The target is a DUF2849 domain-containing protein from Pseudomonadota.

Target sequence: MAQQNHGPQMLTANRLRDGDVLYRKGSGWVLALAEGDVYADQASADAALAAAQAETVRNEFVAPYLFEVRVANGVITPVKEREIIRAAGPTVRADLGKQAGMVNV

Starting nanobody, numbered sequentially along the chain: QVQLQESGGGLVQAGGSLRLSCAASGSISTFYILGWYRQAPGKQRELVAVIISENAEYADSVKGRFTISRDNAKNTVYLQMDSLRPEDTAVYYCNAELDRRGEDEYWGQGTQVTVSS

Structure prediction before any mutation:
């Protein structure tokens, strides 16, 4: 049993008002997977999760959790199918729907 | 390990209703994330509804028509589908995850829903 098999991770949640998928960037959120922060080690990933969990009292997003990604040549790809589906969700994928930028949570 | 089994699919006329069930078997006590997804022929799988922790969210195409719910005592999640349309025709899949770290994710085998006009 090796927790060291974890690759880099990202932090996701759902926006409370509409359920859109969010990805953590700094102390805020973005809609596009490609724009989110990637945590290279477990300590930084855990710290980000703990900070986001403390913020849920503001009722702006729900259910923050970590998920593993692979990063190759600047391209971020989730490891699990569910996270691939979430990143490509129909409410986000218009031609410009998952584009860069901080969003109001 | 946990296995998820969907049931309740079938053929129904437009405007009708179906209730899908997803029962967990094995040693599971609490889902953290519960979801329903669907895949129509020739299309990618898409989110239909999800419960994360205490909150349910829905794809825009099903809001007001579909309701996700759960029975924690039975480790079962439901999808009530009302006012069905032919475009709801798809294989519906249950998805569940036990924790916030993404390590215990499960998918069901799927159940076919066919809505005739």
């Amino acid at each position: 049993m090796a927790q060291q098999n974890h690759g880099p991770q990202m932090l996701t949640a759902n926006r409370l008002r509409d359920g859109d998928v969010l990805y953590r960037k700094g102390s805020g959120w973005v809609l596009a997977l490609a724009e989110g922060d990637v945590y290279a080690d477990q300590a930084s990933a855990d710290a980000a999760l703990a900070a986001a969990q403390a913020e849920t009292v503001r009722n702006e997003f729900v259910a923050p959790y970590l998920f593993e990604v692979r990063v190759a040549n600047g391209v971020i790809t989730p490891v699990k199918e569910r996270e691939i589906i979430r990143a490509a969700g129909p409410t986000v994928r218009a031609d410009l729907g998952k584009q860069a930028g901080m969003v109001n949570v | 390990q946990v296995q998820l089994q969907e049931s309740g699919g079938g053929l129904v006329q437009a405007g009708g209703s179906l209730r899908l069930s997803c029962a967990a078997s094995g040693s599971i006590s609490t889902f953290y994330i519960l979801g329903w997804y669907r895949q129509a022929p020739g299309k990618q799988r898409e989110l239909v509804a999800v419960i994360i922790s205490e909150n349910a969210e829905y794809a825009d195409s099903v809001k007001g028509r579909f309701t996700i719910s759960r029975d924690n005592a039975k480790n079962t999640v439901y999808l009530q589908m009302d006012s069905l349309r032919p475009e709801d025709t798809a294989v519906y899949y249950c998805n569940a995850e036990l924790d916030r770290r993404g390590e215990d994710e499960y998918w069901g085998q799927g159940t076919q829903v066919t809505v005739s006009s």

All structures and effects described here are computed predictions, with no measurements behind them.

## Design 1: Tyr32Trp + Ile33Val

In the binder's CDR1, one aromatic ring grows and its aliphatic neighbour shrinks. The starting design, our baseline, has no reliable placement on the target, so neither residue has assignable partners. With these changes, the binder is predicted to bind much as before. It remains unplaced, and the baseline stands.

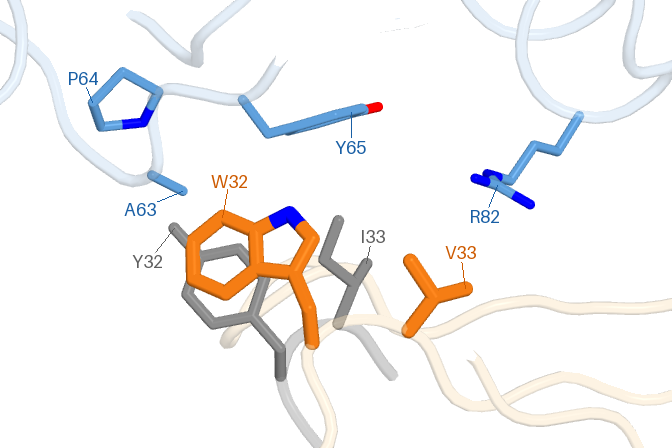
Tyr32Trp + Ile33Val near target Tyr65 and Arg82, with old side chains gray, new ones orange and target residues blue. Throughout, dashed lines are the polar contacts of just the one model drawn; the text follows the consensus of the predictions, so the two can differ.

## Design 2: Arg101Lys + Glu105Phe

Two CDR3 residues without established contacts change: one stays positive, while the other trades its acid for a ring. The binder is expected to be looser than the baseline. No trustworthy pose emerges to explain why, and the pair is dropped.

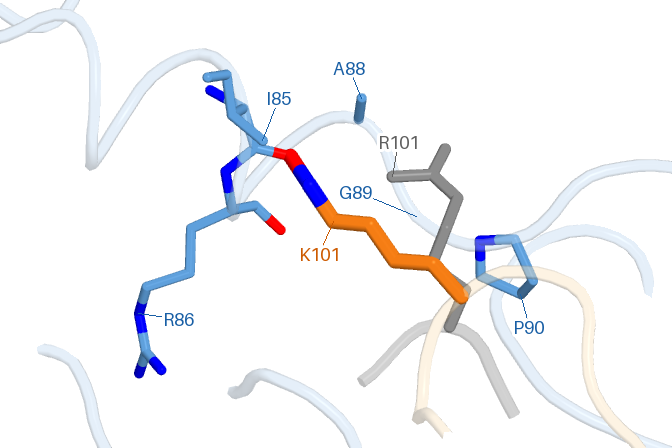
Arg101Lys near target Ile85 and Arg86, with the old binder superposed.

## Design 3: Arg100Thr + Glu105Tyr

This removes a positive and a negative charge from the still unplaced CDR3. Once both changes are made, the predicted interaction is weakened. Both designs with a ring at 105 have now slipped, though each carries a second change.

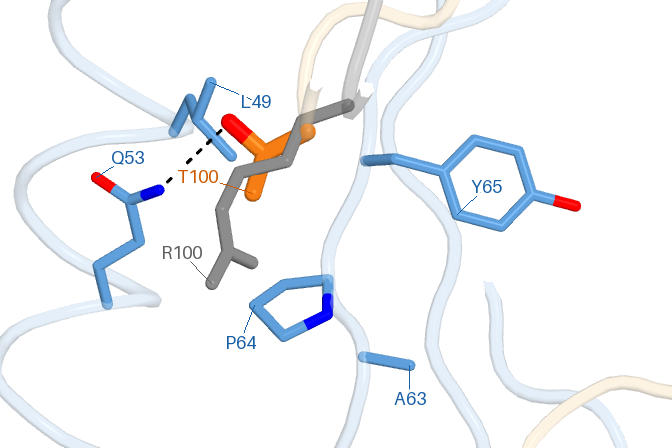
Arg100Thr near target Leu49, Gln53 and Tyr65.

## Design 4: Asn95Arg + Glu97Lys

Two positive side chains enter the base of CDR3, where no partners are known. Relative to the baseline, this is predicted to bind worse. The charge shift is substantial, but without a credible pose I cannot tie it to any target residue.

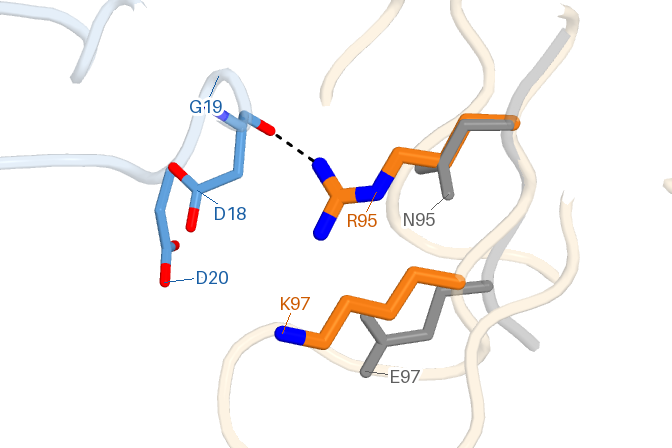
Asn95Arg + Glu97Lys near target Asp18 and Asp20, with the old binder superposed.

## Design 5: Ile52Lys + Asn95Tyr

A CDR2 hydrophobe becomes charged and a CDR3 amide becomes aromatic; neither had defined contacts. The prediction is a probable impairment. The complex stays uncertain, leaving the cause open.

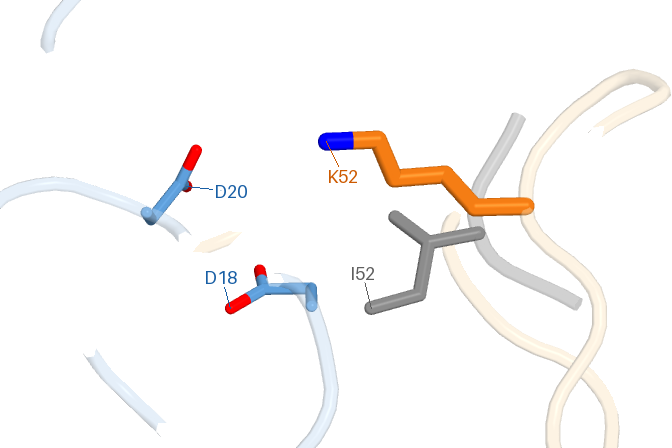
Ile52Lys near target Asp18 and Asp20, with the old binder superposed.

## Design 6: Ile33Leu + Asn55Thr

These are mild swaps at unplaced positions, moving a branch point in CDR1 and exchanging small polar groups in CDR2. The binder is expected to hold the target less avidly. There is no dependable interface to account for that.

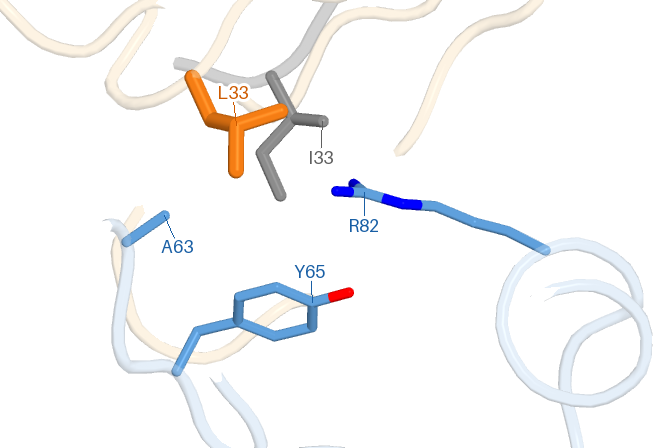
Ile33Leu near target Tyr65 and Arg82.

## Design 7: Tyr32Gly + Asn55Asp

CDR1 loses a ring and CDR2 gains an acid, again with no known partners. Predicted binding is looser than the baseline's. Glycine could make the loop floppier, but the binder is still unplaced, so that is conjecture.

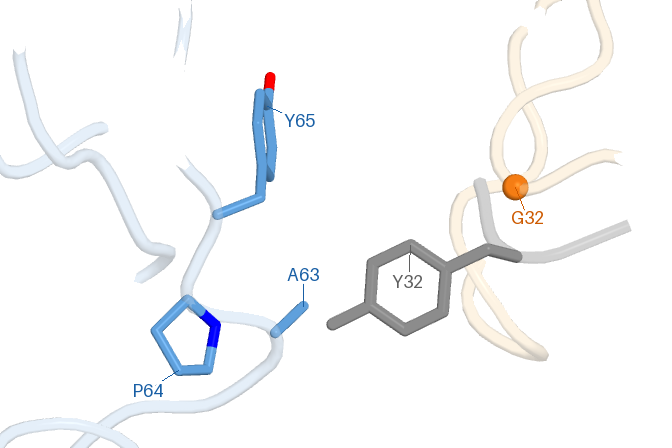
Tyr32Gly near target Ala63, Pro64 and Tyr65.

## Design 8: Glu97Phe + Arg100Phe

Two charged CDR3 residues, their contacts undefined, become phenylalanines. With both in place, the modelled interaction is undermined. The extra hydrophobic surface produces no convincing docking.

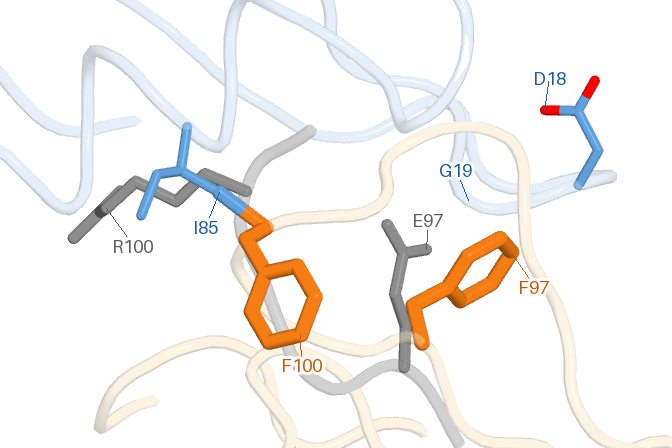
Glu97Phe + Arg100Phe near target Asp18 and Ile85, with the old binder superposed.

## Design 9: Ile52Ser + Glu57Lys

In the unplaced CDR2, a hydrophobe becomes small and polar, and a charge is reversed. Against the baseline, this is expected to bind worse. Both polar replacements at 52 have come in losing pairs, which hints at a nonpolar preference without isolating it.

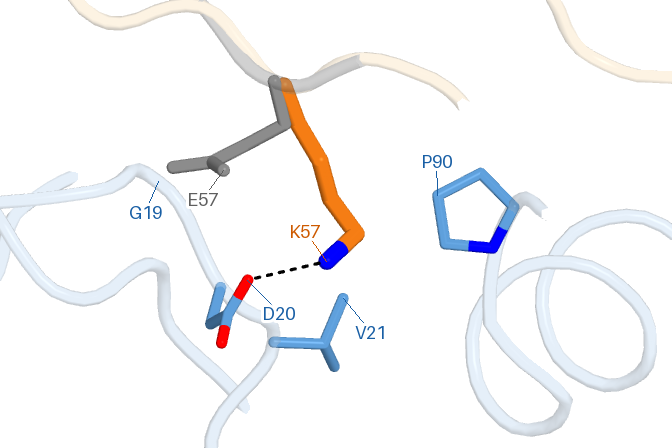
Glu57Lys near target Asp20 and Pro90, with the old binder superposed.

## Design 10: Arg100Glu + Glu103Ile

CDR3 has one charge reversed and another replaced by a hydrophobe, neither at a known contact. The computed result is a probable wash. The changes could be neutral or could cancel; the pose remains uncertain and the baseline stays.

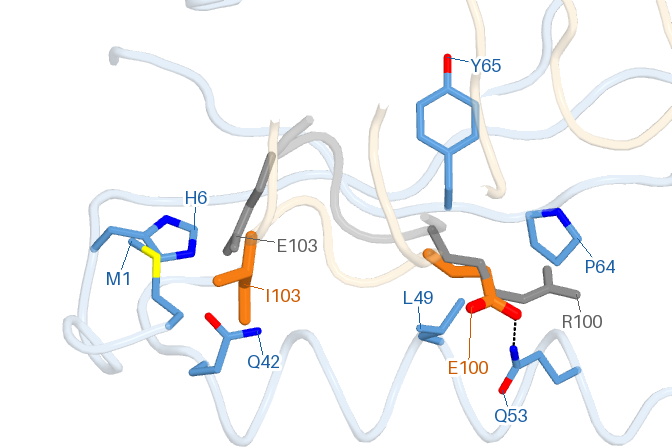
Arg100Glu + Glu103Ile near target His6, Gln53 and Tyr65.

## Design 11: Gly102Tyr + Glu105Trp

Large rings replace a flexible glycine and an acid in CDR3, both without assigned partners. The binder is predicted to bind less avidly. No firm pose appears, though every aromatic tried at 105 has now accompanied a decline.

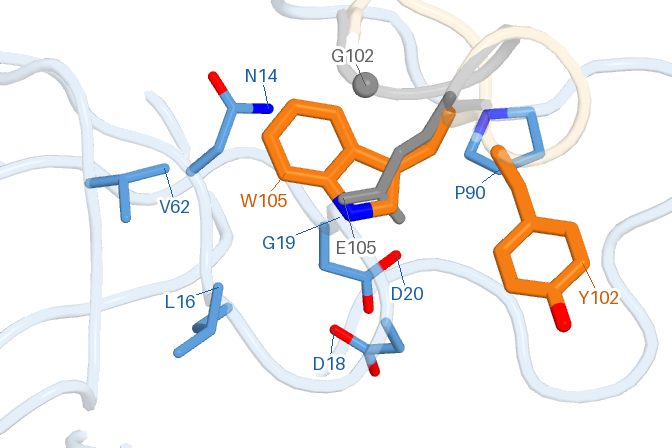
Gly102Tyr + Glu105Trp near target Leu16, Asp18 and Val62, with the old binder superposed.

## Design 12: Glu97Trp + Glu103Asp

Of two unplaced CDR3 glutamates, one becomes a bulky ring and the other a shorter acid. The modelled binder is looser than the baseline. It still finds no definite site, and the starting sequence stays in place.

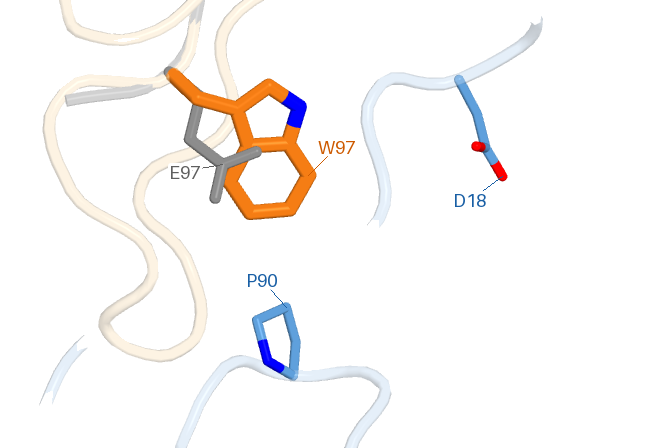
Glu97Trp near target Asp18 and Pro90, with the old binder superposed.

## Design 13: Ser53Asp + Glu103Leu

CDR2 gains an acid while CDR3 exchanges one for a hydrophobe, at positions with no established contacts. Once these are made, the predicted interaction is strengthened, and this becomes the baseline.

We now have a credible pose. Binder Leu103 rests against Gln3 and His6 near the target's N-terminus, while Asp53 only grazes target Ala63. Leucine may suit that contact because it costs less to desolvate than glutamate, but the two changes cannot be separated.

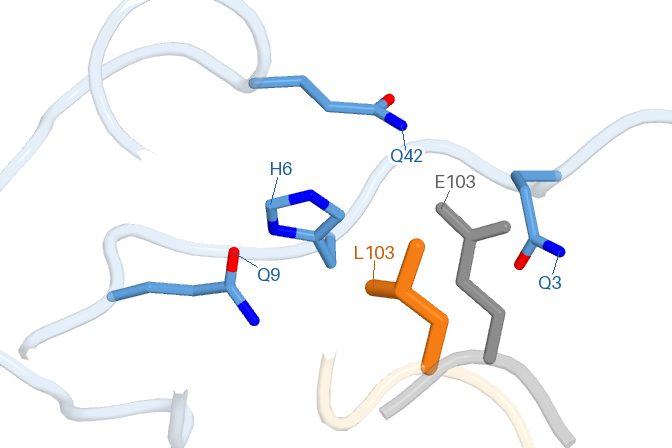
Glu103Leu near target Gln3 and His6, with the old binder superposed.

## Design 14: Arg101Asn + Leu103His

Binder Arg101 forms a salt bridge with Asp46 on a target helix, and its backbone hydrogen-bonds to target Gln9. Leu103 lies against target Gln3 and His6. Relative to the new baseline, the variant is predicted to bind far worse.

The pose is no longer reliable. Asparagine cannot supply the salt bridge and histidine is more polar than leucine, so either could contribute. Both are discarded.

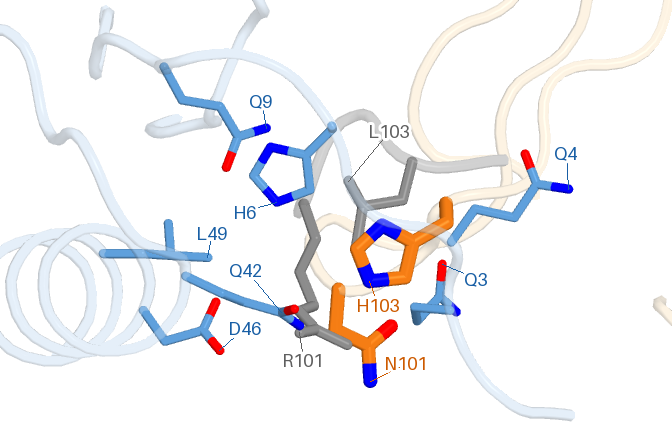
Arg101Asn + Leu103His near target His6, Gln9 and Asp46, laid onto the baseline pose.

## Design 15: Ile33Tyr + Ile52Val

Both binder isoleucines touch Tyr65 on a target strand. Ile33 also meets Arg82, and Ile52 meets Arg86, one turn along the same target helix. The prediction is a probable impairment, and a large one.

The binder again loses its defined placement, so the baseline stays. I suspect tyrosine crowds the space between target Tyr65 and Arg82, since valine removes just one carbon, but this pair alone cannot settle it.

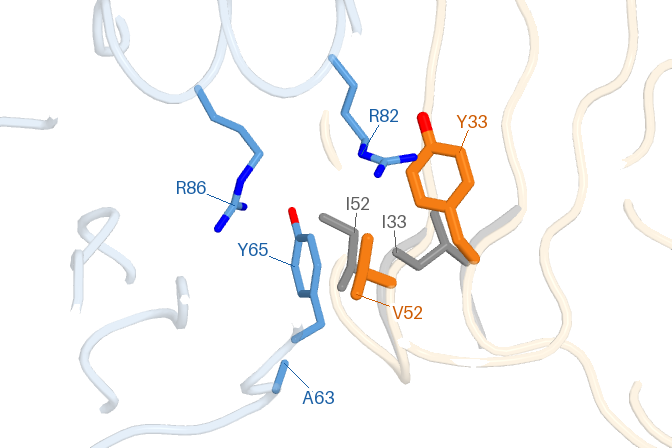
Ile33Tyr + Ile52Val near target Tyr65, Arg82 and Arg86, laid onto the baseline pose.

## Design 16: Ile52Val + Asn55Phe

Binder Ile52 sits against target Tyr65 and Arg86, whereas Asn55 scarcely reaches target Val62. With these changes, the binder is predicted to bind more avidly, and both are carried forward.

Val52 keeps the same partners, which points to Tyr33 as the trouble in design 15. Phe55 spreads across target Asn14, Gly19, Val62, Thr91 and Arg93, plausibly covering a surface that asparagine left open.

The pose also shifts. Binder Phe31 now leans on target Ala63 and Tyr65, and Asp53 on target Val62. Binder Tyr32 loses its packing on Tyr65 and its hydrogen bond to the Ala63 backbone, and binder Glu57 loses a salt bridge to target Arg86. The gain belongs to this whole rearrangement.

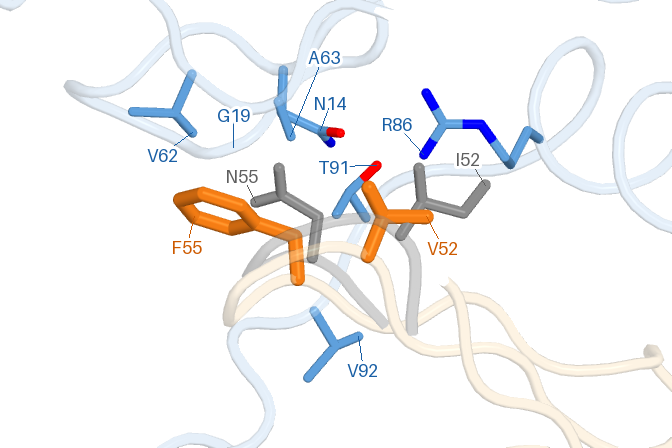
Ile52Val + Asn55Phe near target Asn14, Gly19, Arg86 and Thr91, with the old binder superposed.

## Design 17: Ile33Pro + Arg100Phe

Binder Ile33 contacts target Tyr65 and Arg82. Arg100 runs along target Leu49, Gln53 and Tyr65, hydrogen-bonds to the Pro64 backbone, and pairs its own backbone with that of Leu66. The variant is expected to be looser than the baseline and is set aside.

Pro33 retains both partners, but Phe100 keeps only Tyr65 and the backbone pairing. Binder Phe31 also leaves target Tyr65, and Phe55 leaves Val62. New contacts from binder Glu97 to target Arg82, and from Arg101 to target Gln9 and Gln42, apparently do not compensate. A ring lacks arginine's reach and hydrogen-bond donors, though proline may also strain CDR1.

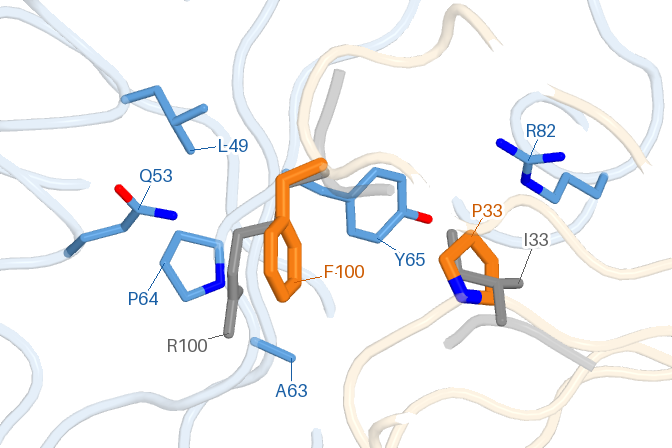
Ile33Pro + Arg100Phe near target Leu49, Pro64, Tyr65 and Arg82.

## Design 18: Ile33Arg + Arg100Gly

The same two binder positions change: Ile33 against target Tyr65 and Arg82, and Arg100 spanning the Leu49 helix and Tyr65 strand. Once this is done, the computed interaction is severely undermined, and the baseline holds.

No dependable pose survives. Arginine at 33 would put a positive charge beside target Arg82, while glycine at 100 removes all side-chain contact. Either could be responsible.

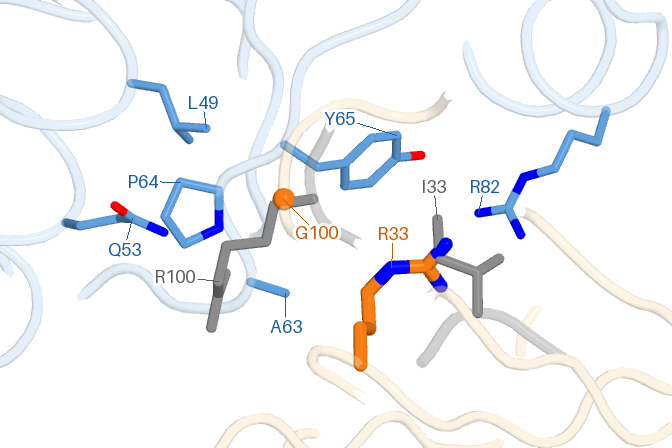
Ile33Arg + Arg100Gly near target Gln53, Tyr65 and Arg82.

## Design 19: Ala56Gly + Glu57Asn

In CDR2, Ala56 makes a backbone-to-backbone hydrogen bond with target Val92. Glu57 touches target Arg86 and Thr91 and hydrogen-bonds to the latter. Relative to the baseline, this is predicted to bind better, and both changes are kept.

Gly56 preserves the backbone bond. Asn57 retains glutamate's contacts and adds a hydrogen bond to the target's Pro90 backbone, something an amide can donate and a carboxylate cannot. Binder Lys63 gains a bond to the target's Gly89 backbone, and binder Glu54 no longer sits close to the like-charged target Asp95, although Phe55 loses Val62. Glycine's flexibility may help CDR2 settle against this loop, but its share is unknown.

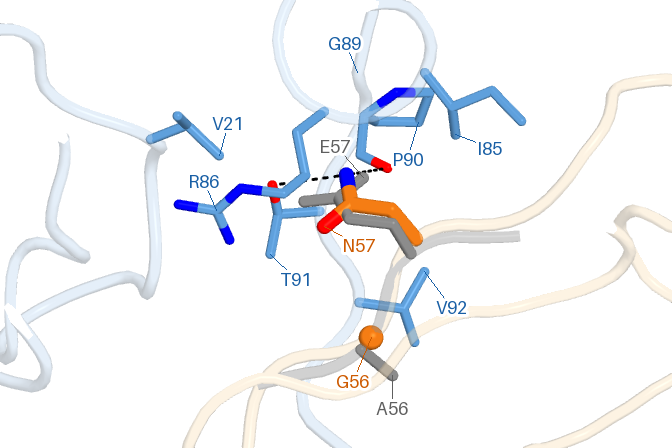
Ala56Gly + Glu57Asn near target Arg86, Pro90, Thr91 and Val92.

## What the target wants

Design 19 is the best overall, with a confidently modelled interface and predicted binding far better than the start. It carries Ile52Val + Ser53Asp + Asn55Phe + Ala56Gly + Glu57Asn + Glu103Leu.

Final sequence: QVQLQESGGGLVQAGGSLRLSCAASGSISTFYILGWYRQAPGKQRELVAVIVDEFGNYADSVKGRFTISRDNAKNTVYLQMDSLRPEDTAVYYCNAELDRRGLDEYWGQGTQVTVSS

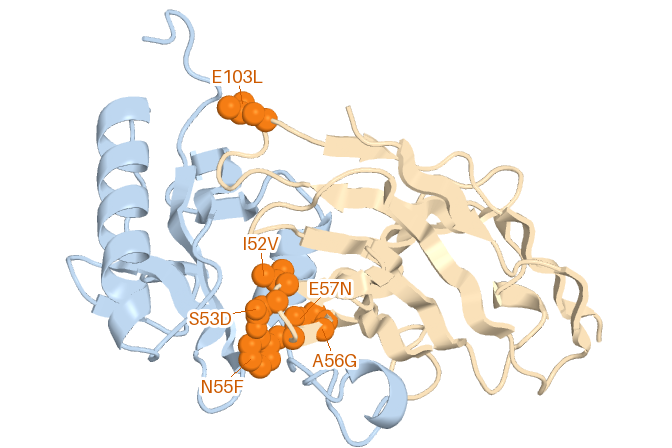
The whole final complex, with the target pale blue, the binder pale orange and side chains that differ from the start as orange spheres.

The predictions favor a nonpolar core around target Tyr65 and the helix bearing Arg82 and Arg86. Binder Phe31, Ile33 and Val52 meet Tyr65, while framework Leu47 and CDR2 Val50 add packing on the helix. Positions 33 and 52 seem best served by compact aliphatic side chains.

Along the target loop from Gly89 to Ala94, they favor a CDR2 that bonds to the backbone, with an acid at 54 for target Arg93, a ring at 55, glycine at 56 and an amide at 57. Binder Tyr58 adds packing on target Val92.

In CDR3, they favor long arginines at 100 and 101, the first reaching the target's Pro64 backbone and the second pairing with Asp46. Acids at 97 and 105 pair with target Lys80, and Glu97 also with Arg82. Leu103 arrived with the first credible pose but is not among the final contacts, so its role is less certain.

Since every change came paired, the warnings are inferences: avoid bulk, positive charge or proline at 33, polar residues at 52, and replacing the charges at 97, 100 or 105 with aromatic rings.